# Mutations in a nanobody designed against a Micromonosporaceae STAS domain-containing protein

Target sequence: MTTATVDVTTSSDGTLVIHPLGRLDAEDTIGLRRTVVRAIRHDRPLRLVLDLTDAVDLDPINLGTLAAACHLGDDHQVAVFLDHRSPALAERLHAAGVPRHRLRHVS

Starting nanobody (VHH, 124 residues): QVQLQESGGGLVQAGGSLKLSCTASGLTLSSYGTGWFRQIARKKREFVASINRNGDYTNYLDSVKGRFIISRDDAKNTLYLQMNSLKPEDTAVYYCAAAKVRFVSSNEDYYSYWGQGTQVTVSS

Predicted starting complex, target first:
């Protein structure tokens, strides 16, 4: 059974990193949305990285939240990037509305 | 009302051990991300360790990794920090903290509930 968590850190250059790990349940999904919205509307880092490299089976609601984050970031001068290791995930994110320039393949 | 109360601090010689406790009332620690921070005199508070709500994801400041162990006893609603191989540079006021959400962070701004602190002094 994969235990889900979200780890939120700030890099030395001020980049905010939101790092979901495992499979998020419904309450985790609500929490992720709140955390992303707070980061963009309140904290307003120059860069927000959504590190998806340890997320398992993101469902369509979470994909929608991540796509909405990109658009909200544009409105609030926050550069949002989504880091992934899965071309299949990247295509699902793009289909959900994430611009390709926000999708970063990491090894 | 939510209260976090630390205990277990004190004076110890270098190389010694201490175990800090943080008992919560008004809040169930296993529903939140929780952690320990410390403040060295005249410096900003720094992250020490965190543990997620399920207890199976922990994170540590690099300089304490391998020496400090965060844990939680859900039946007692108490967070612990076992501090081994203590060094004079570990001298600080130690604070326990709980986030308002299910998530953990090394960023103190994500924690809404804080204890009053307990002094740890490590003599050489």
């Amino acid at each position: 059974m994969t235990t889900a968590t979200v780890d939120v850190t700030t890099s030395s250059d001020g980049t905010l990193v939101i790092h979901p790990l495992g499979r998020l349940d419904a309450e985790d999904t609500i929490g992720l949305r709140r955390t992303v919205v707070r980061a963009i509307r309140h904290d307003r880092p120059l860069r927000l990285v959504l590190d998806l490299t340890d997320a398992v089976d993101l469902d369509p609601i979470n994909l929608g939240t991540l796509a909405a984050a990109c658009h909200l970031g544009d409105d609030h001068q926050v550069a949002v990037f989504l880091d992934h290791r899965s071309p299949a995930l990247a295509e699902r994110l793009h289909a959900a509305g994430v611009p390709r320039h926000r999708l970063r393949h990491v090894s | 009302q939510v209260q976090l109360q630390e205990s277990g601090g004190g004076l110890v010689q270098a190389g010694g051990s201490l175990k800090l406790s943080c008992t919560a009332s008004g809040l169930t620690l296993s529903s939140y991300g929780t952690g320990w921070f410390r403040q060295i005199a005249r410096k900003k508070r720094e992250f020490v360790a965190s543990i997620n709500r399920n207890g199976d994801y922990t994170n540590y400041l690099d300089s304490v990794k391998g020496r400090f162990i965060i844990s939680r006893d859900d039946a007692k609603n108490t967070l612990y920090l076992q501090m081994n191989s203590l060094k004079p540079e570990d001298t600080a006021v130690y604070y326990c903290a709980a986030a308002k959400v299910r998530f953990v962070s090394s960023n103190e701004d994500y924690y809404s509930y804080w204890g009053q602190g307990t002094q740890v002094t490590v003599s050489s």

The site on the target, a STAS domain-containing protein from Micromonosporaceae, comprised an N-terminal strand (T5 to T10), the loop preceding it, nearby strand residues L16, H19 and L21, and a helical face. That face ran from acidic E27 and D28, beside loop residue D25, to basic R34 and R38. In the starting design, the nanobody's CDR3 paired with the N-terminal strand and reached across to the helix, while CDR2 lay against target T3, T5, D7 and L21.

All structures and effects described here came from computation, with nothing measured in the laboratory. Each design was made from, and compared with, the best one so far, called the reference. Numbering is sequential along each chain rather than by an antibody scheme.

## 1. D109I

The first design replaced D109 in CDR3, which only grazed target R38, with isoleucine. The mutation was predicted to weaken binding, and the starting design remained the reference. The variant could not be placed reliably on the target. A hydrocarbon side chain may be a poor neighbour for an arginine, although so faint an original contact explains little.

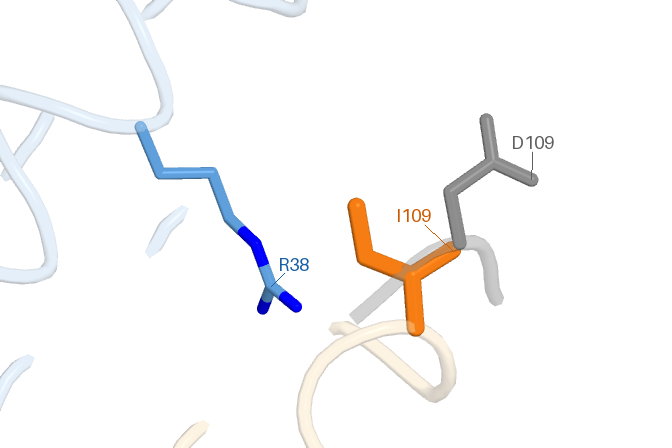
D109I beside target R38, with the old side chain in gray, the new one in orange and the target in blue. Dashes in these pictures mark polar contacts in a single prediction; the discussion ignores those that don't recur across predictions.

## 2. N54S and Y57Q

Both mutations lay in CDR2. N54 brushed target T3 and A4, whereas Y57 rested against T5, D7 and L21 and hydrogen-bonded to D7. The pair came out behind in the prediction and was dropped. No dependable binding geometry emerged. Glutamine can form hydrogen bonds but lacks tyrosine's broad ring, a plausible cost that could not be separated from the effect of N54S.

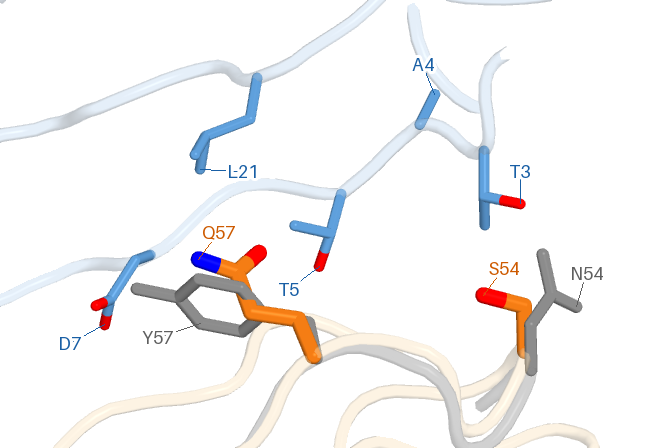
N54S and Y57Q, laid onto the earlier design's pose, with target T3, A4, T5, D7 and L21.

## 3. V104W and S105F

Two aromatic residues were introduced where CDR3 met the target strand. V104 formed main-chain hydrogen bonds with target V6 and V8 and leaned on D7, while S105 touched V8 and hydrogen-bonded to its backbone. These mutations were predicted to destabilize the complex and were not kept. The variant's position on the target was uncertain. Paired strands lie close together, so either ring, or both, may have been too bulky.

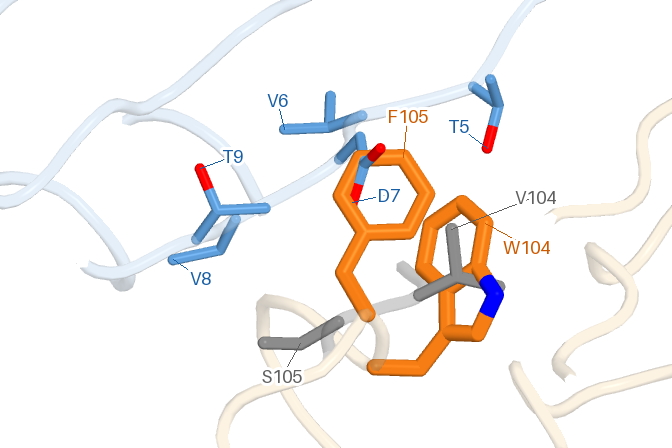
V104W and S105F, laid onto the earlier design's pose, with target T5 to T9.

## 4. V101D

V101 in CDR3, which had no persistent contact with the target, was changed to aspartate. This was predicted to strengthen binding, and the design became the reference. D101 formed a salt bridge with target R34, while the one between nanobody R53 and target D28 disappeared. The gain probably came from giving an idle position a charge complementary to the basic part of the helix.

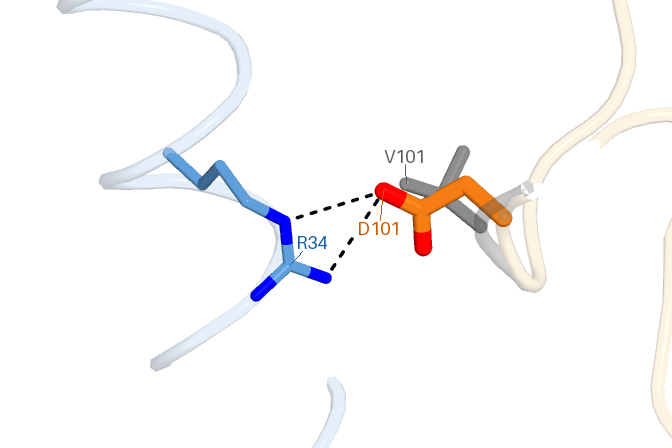
V101D with target R34.

## 5. V104Y

Tyrosine replaced V104, the CDR3 residue that lay against target D7 and paired with the backbone of V6 and V8. The design fell far behind in the prediction and was discarded. It yielded no trustworthy arrangement of the two chains. With no second mutation involved, the result suggested that a large ring here was enough to disturb the strand pairing.

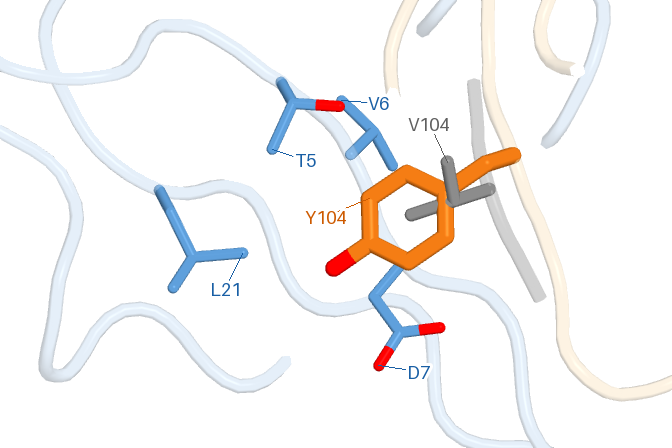
V104Y with target T5, V6, D7 and L21.

## 6. N52V

In the reference, N52 of CDR2 made only glancing contact with target A4 and T5. Its replacement by valine was predicted to weaken binding, so asparagine stayed. No reliable complex was obtained, and the sparse original contacts did not explain the loss. Valine may have removed a useful polar group or altered the shape of the loop.

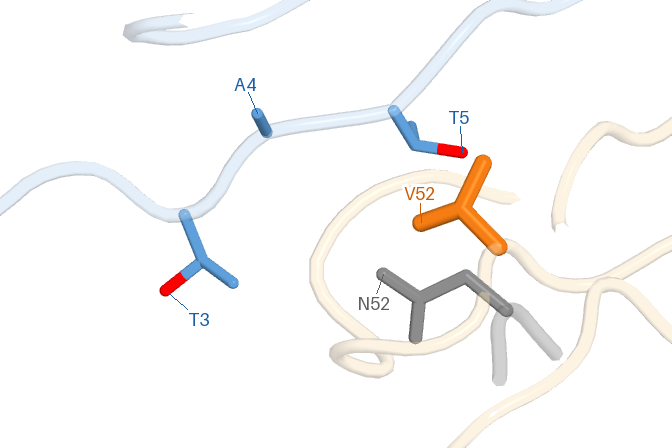
N52V with target T3, A4 and T5.

## 7. F103T

F103 in CDR3 lay between the target's strand and helix, contacting T5, V6, D28, G31 and L32. Threonine in its place was predicted to stabilize the complex, and F103T joined V101D in the reference.

T103 itself made only light contact with target V6, V8 and T35. Elsewhere, hydrogen bonds appeared from nanobody N52 to target T5, from N59 to D7, and from the backbone of D109 to R38, while that from N107 to T10 was lost. The smaller residue, whose β-branching suits a strand, may have let both loops settle more favorably. An extensively contacting side chain was thus not necessarily the best one.

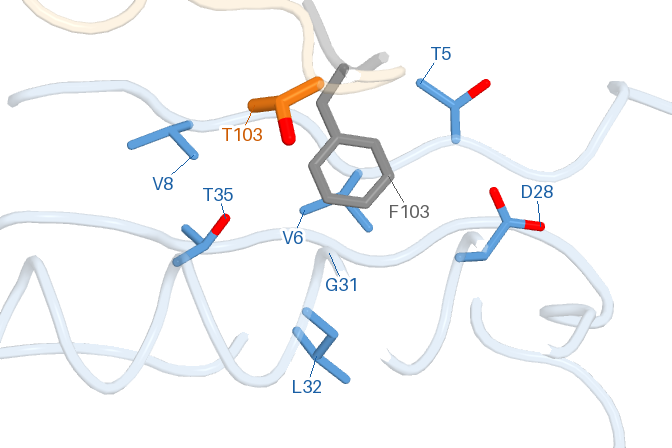
F103T with target T5, V6, V8, D28, G31, L32 and T35.

## 8. V104Y

V104Y was tried again, now next to T103. The valine still touched target D7 and made its main-chain bonds to V6 and V8. A large destabilization was predicted, and the reference was unchanged. Again the nanobody had no well-defined placement. Shrinking the neighbouring residue had apparently made no room for a ring at position 104.

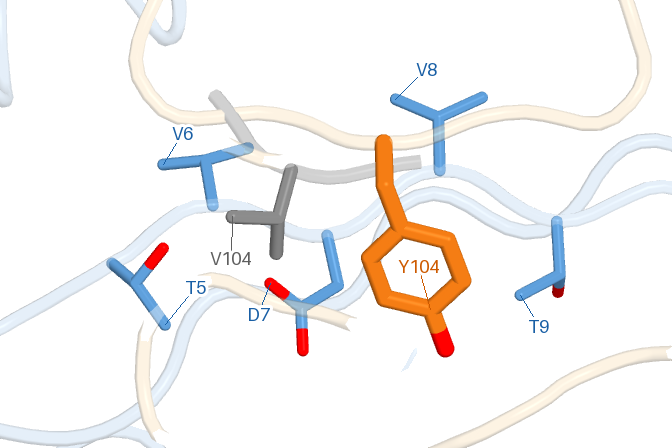
V104Y with target T5 to T9.

## 9. V104S

The same valine, held by its backbone to target V6 and V8 and resting on D7, was next changed to serine. This was predicted to weaken binding greatly and was not carried forward.

S104 kept both main-chain pairings and hydrogen-bonded to target D7. CDR2 shifted its contacts: D56 lost its hold on target T3, while N54 bonded to the T3 backbone, R53 met T5 and Y57 bonded to H19. The new polar contacts evidently did not compensate. Together with the tyrosine results, this suggested that position 104 needed a compact, nonpolar, strand-favoring side chain.

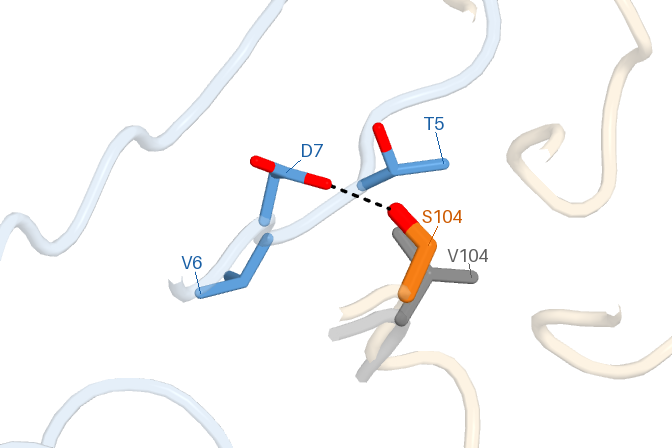
V104S with target T5, V6 and D7.

## 10. N107Q and Y110I

In CDR3, N107 lightly touched target V8 and T10, and Y110 lay against V8 and R38 with a hydrogen bond to D43. The double mutant came out behind in the prediction and was set aside.

Q107 hydrogen-bonded to target T10 and nanobody T103 packed against V6, but I110 only skimmed V8 and R38. Nanobody D109 also came close to the like-charged target D43. Reduced contact at position 110 and this repulsion may have outweighed the gains, although neither mutation was tested alone.

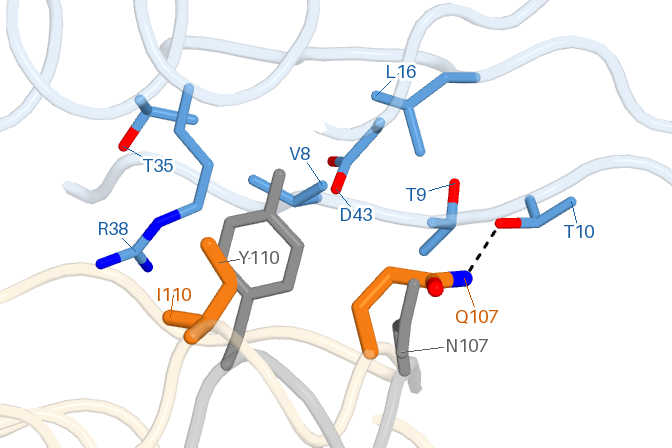
N107Q and Y110I with target V8, T9, T10, L16, T35, R38 and D43.

## 11. S106V

S106 in CDR3, which extended the strand pairing through a main-chain hydrogen bond with target V8, became valine. The prediction put this design far behind the reference, and it was dropped. V106 kept that bond and added contact with target T9, but in CDR2, Y57 lost contact with T5 and N59 its hydrogen bond to D7. The added bulk may have tilted the nanobody at the expense of its other loop.

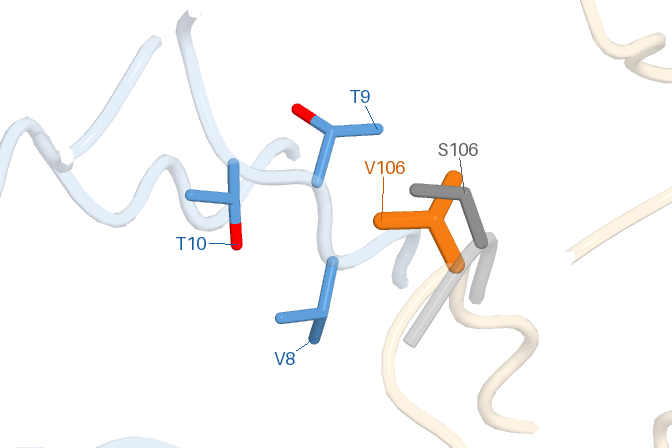
S106V with target V8, T9 and T10.

## 12. S106H

Histidine was then substituted for S106, the backbone partner of target V8. It was predicted to destabilize the complex, and serine was retained. H106 lay against target T9 and T10 and hydrogen-bonded to the T10 backbone, but the pairing with V8 was gone, as was the packing of nanobody D56 against T3. Both larger residues had gained local contacts while costing others, suggesting that a small side chain fitted best here.

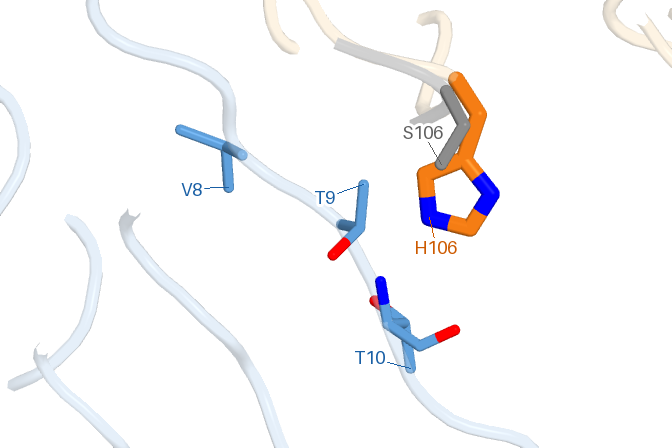
S106H with target V8, T9 and T10.

## 13. V104I

Isoleucine added one carbon to V104, which contacted target D7 and paired with V6 and V8. Predicted binding was essentially unchanged, and the reference kept valine. I104 preserved the pairing and touched target T5 as well as D7, while nanobody D56 lost its packing against T3 and D109 its backbone bond to R38. This tolerance fitted a preference for β-branched aliphatic residues at the position.

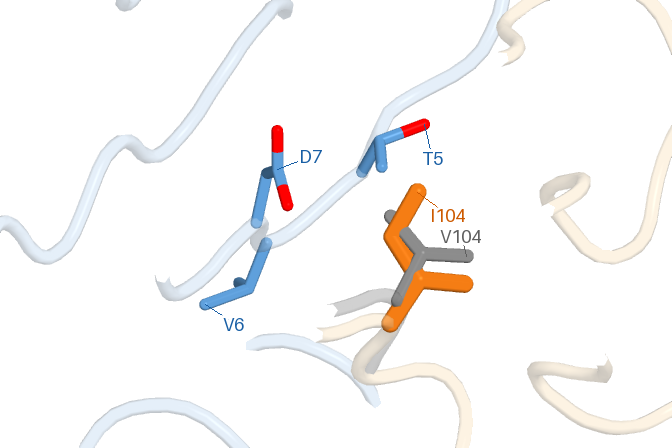
V104I with target T5, V6 and D7.

## 14. D109Q and Y110E

Two adjacent CDR3 residues were changed. D109 hydrogen-bonded through its backbone to target R38, and Y110 contacted V8 and R38 and bonded to D43. The design came out ahead in the prediction, and both mutations entered the reference.

Q109 kept the backbone bond and also lay against target R38. E110 retained contact with V8 and formed salt bridges with both R34 and R38. Hydrogen bonds also appeared from nanobody T103 to target R34 and from N107 to T10. The pair probably moved a negative charge to where it could reach both arginines, and perhaps away from D43, but the credit could not be assigned to either mutation alone.

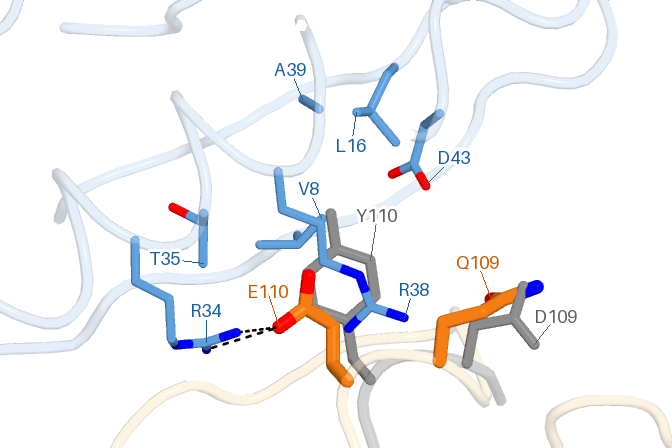
D109Q and Y110E with target V8, L16, R34, T35, R38, A39 and D43.

## 15. S105Y

S105 in CDR3 sat against target V8 and hydrogen-bonded to its backbone. Tyrosine here was predicted to weaken binding sharply and was not adopted. The variant had no reliable position on the target. The ring probably could not fit where serine did, and its distant hydroxyl was unlikely to reproduce the bond, in keeping with design 3, which included S105F.

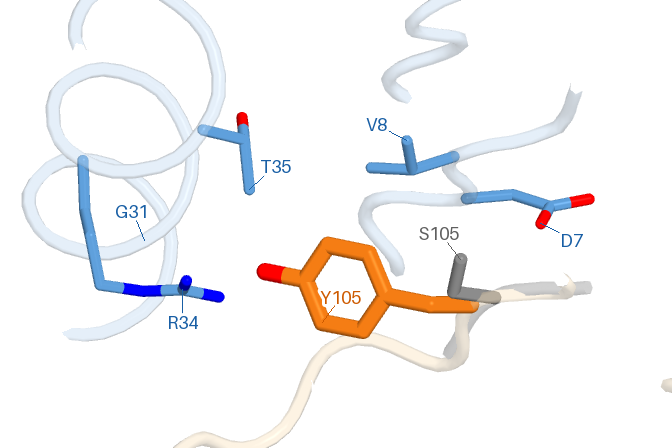
S105Y, laid onto the earlier design's pose, with target D7, V8, G31, R34 and T35.

## 16. Y57R

Arginine replaced Y57 in CDR2, which covered target T5, D7 and L21 and hydrogen-bonded to D7. The mutation was predicted to destabilize the complex severely, leaving the reference as it was. No dependable complex was modelled, even though arginine could in principle pair with D7. As with the glutamine in design 2, a flexible polar side chain seemed a poor substitute for the ring.

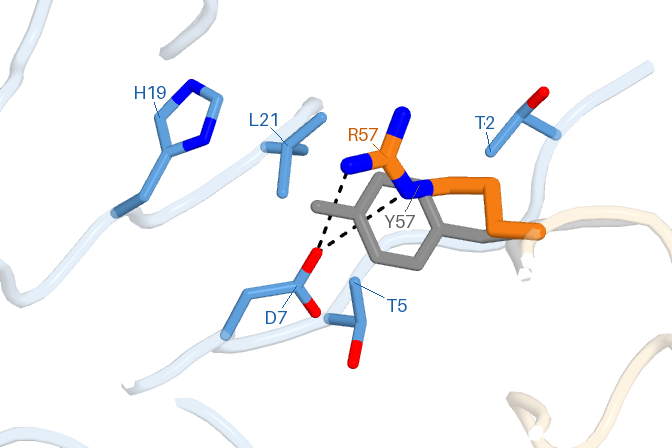
Y57R with target T2, T5, D7, H19 and L21.

## The final design and what the target favors

Design 14, carrying V101D, F103T, D109Q and Y110E, was the best overall. It came out far ahead of the starting nanobody in the prediction, with a confidently modelled interface.

Final sequence: QVQLQESGGGLVQAGGSLKLSCTASGLTLSSYGTGWFRQIARKKREFVASINRNGDYTNYLDSVKGRFIISRDDAKNTLYLQMNSLKPEDTAVYYCAAAKDRTVSSNEQEYSYWGQGTQVTVSS

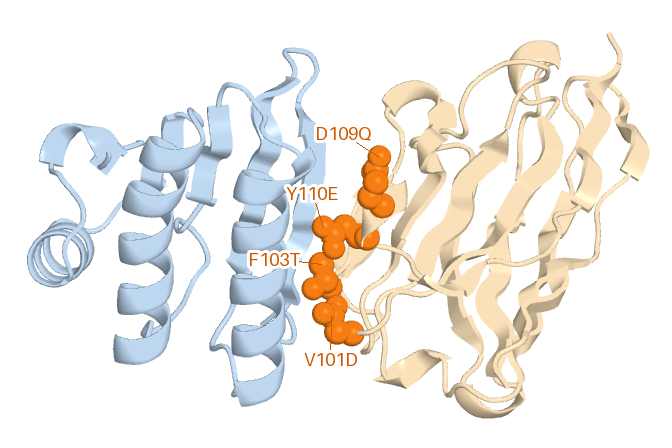
The final complex, with the target in pale blue, the nanobody in pale orange and the side chains that differ from the start as orange spheres.

The predictions favored a compact CDR3 strand, with nanobody positions 104 to 106 hydrogen-bonded to the backbone of target V6 and V8. Valine or isoleucine suited position 104, serine suited 105 and 106, and threonine was preferred to phenylalanine at 103.

Along the helix, the predictions favored complementary charge. Nanobody D101 and E110, the latter introduced together with Q109, engaged target R34 and R38. R102, which was never varied, paired with D25, E27 and D28. In CDR2, the preferred arrangement kept Y57 over target T5, D7 and L21, with N52, N54, D56 and N59 hydrogen-bonding to T3, T5 and D7.

The changes to avoid, by these predictions, were aromatic rings at 104 or 105, serine at 104, larger residues at 106, loss of the ring at 57, and aliphatic replacements at 52 or 109. An added local contact was no guarantee of stronger predicted binding, particularly when CDR2 lost contacts in exchange.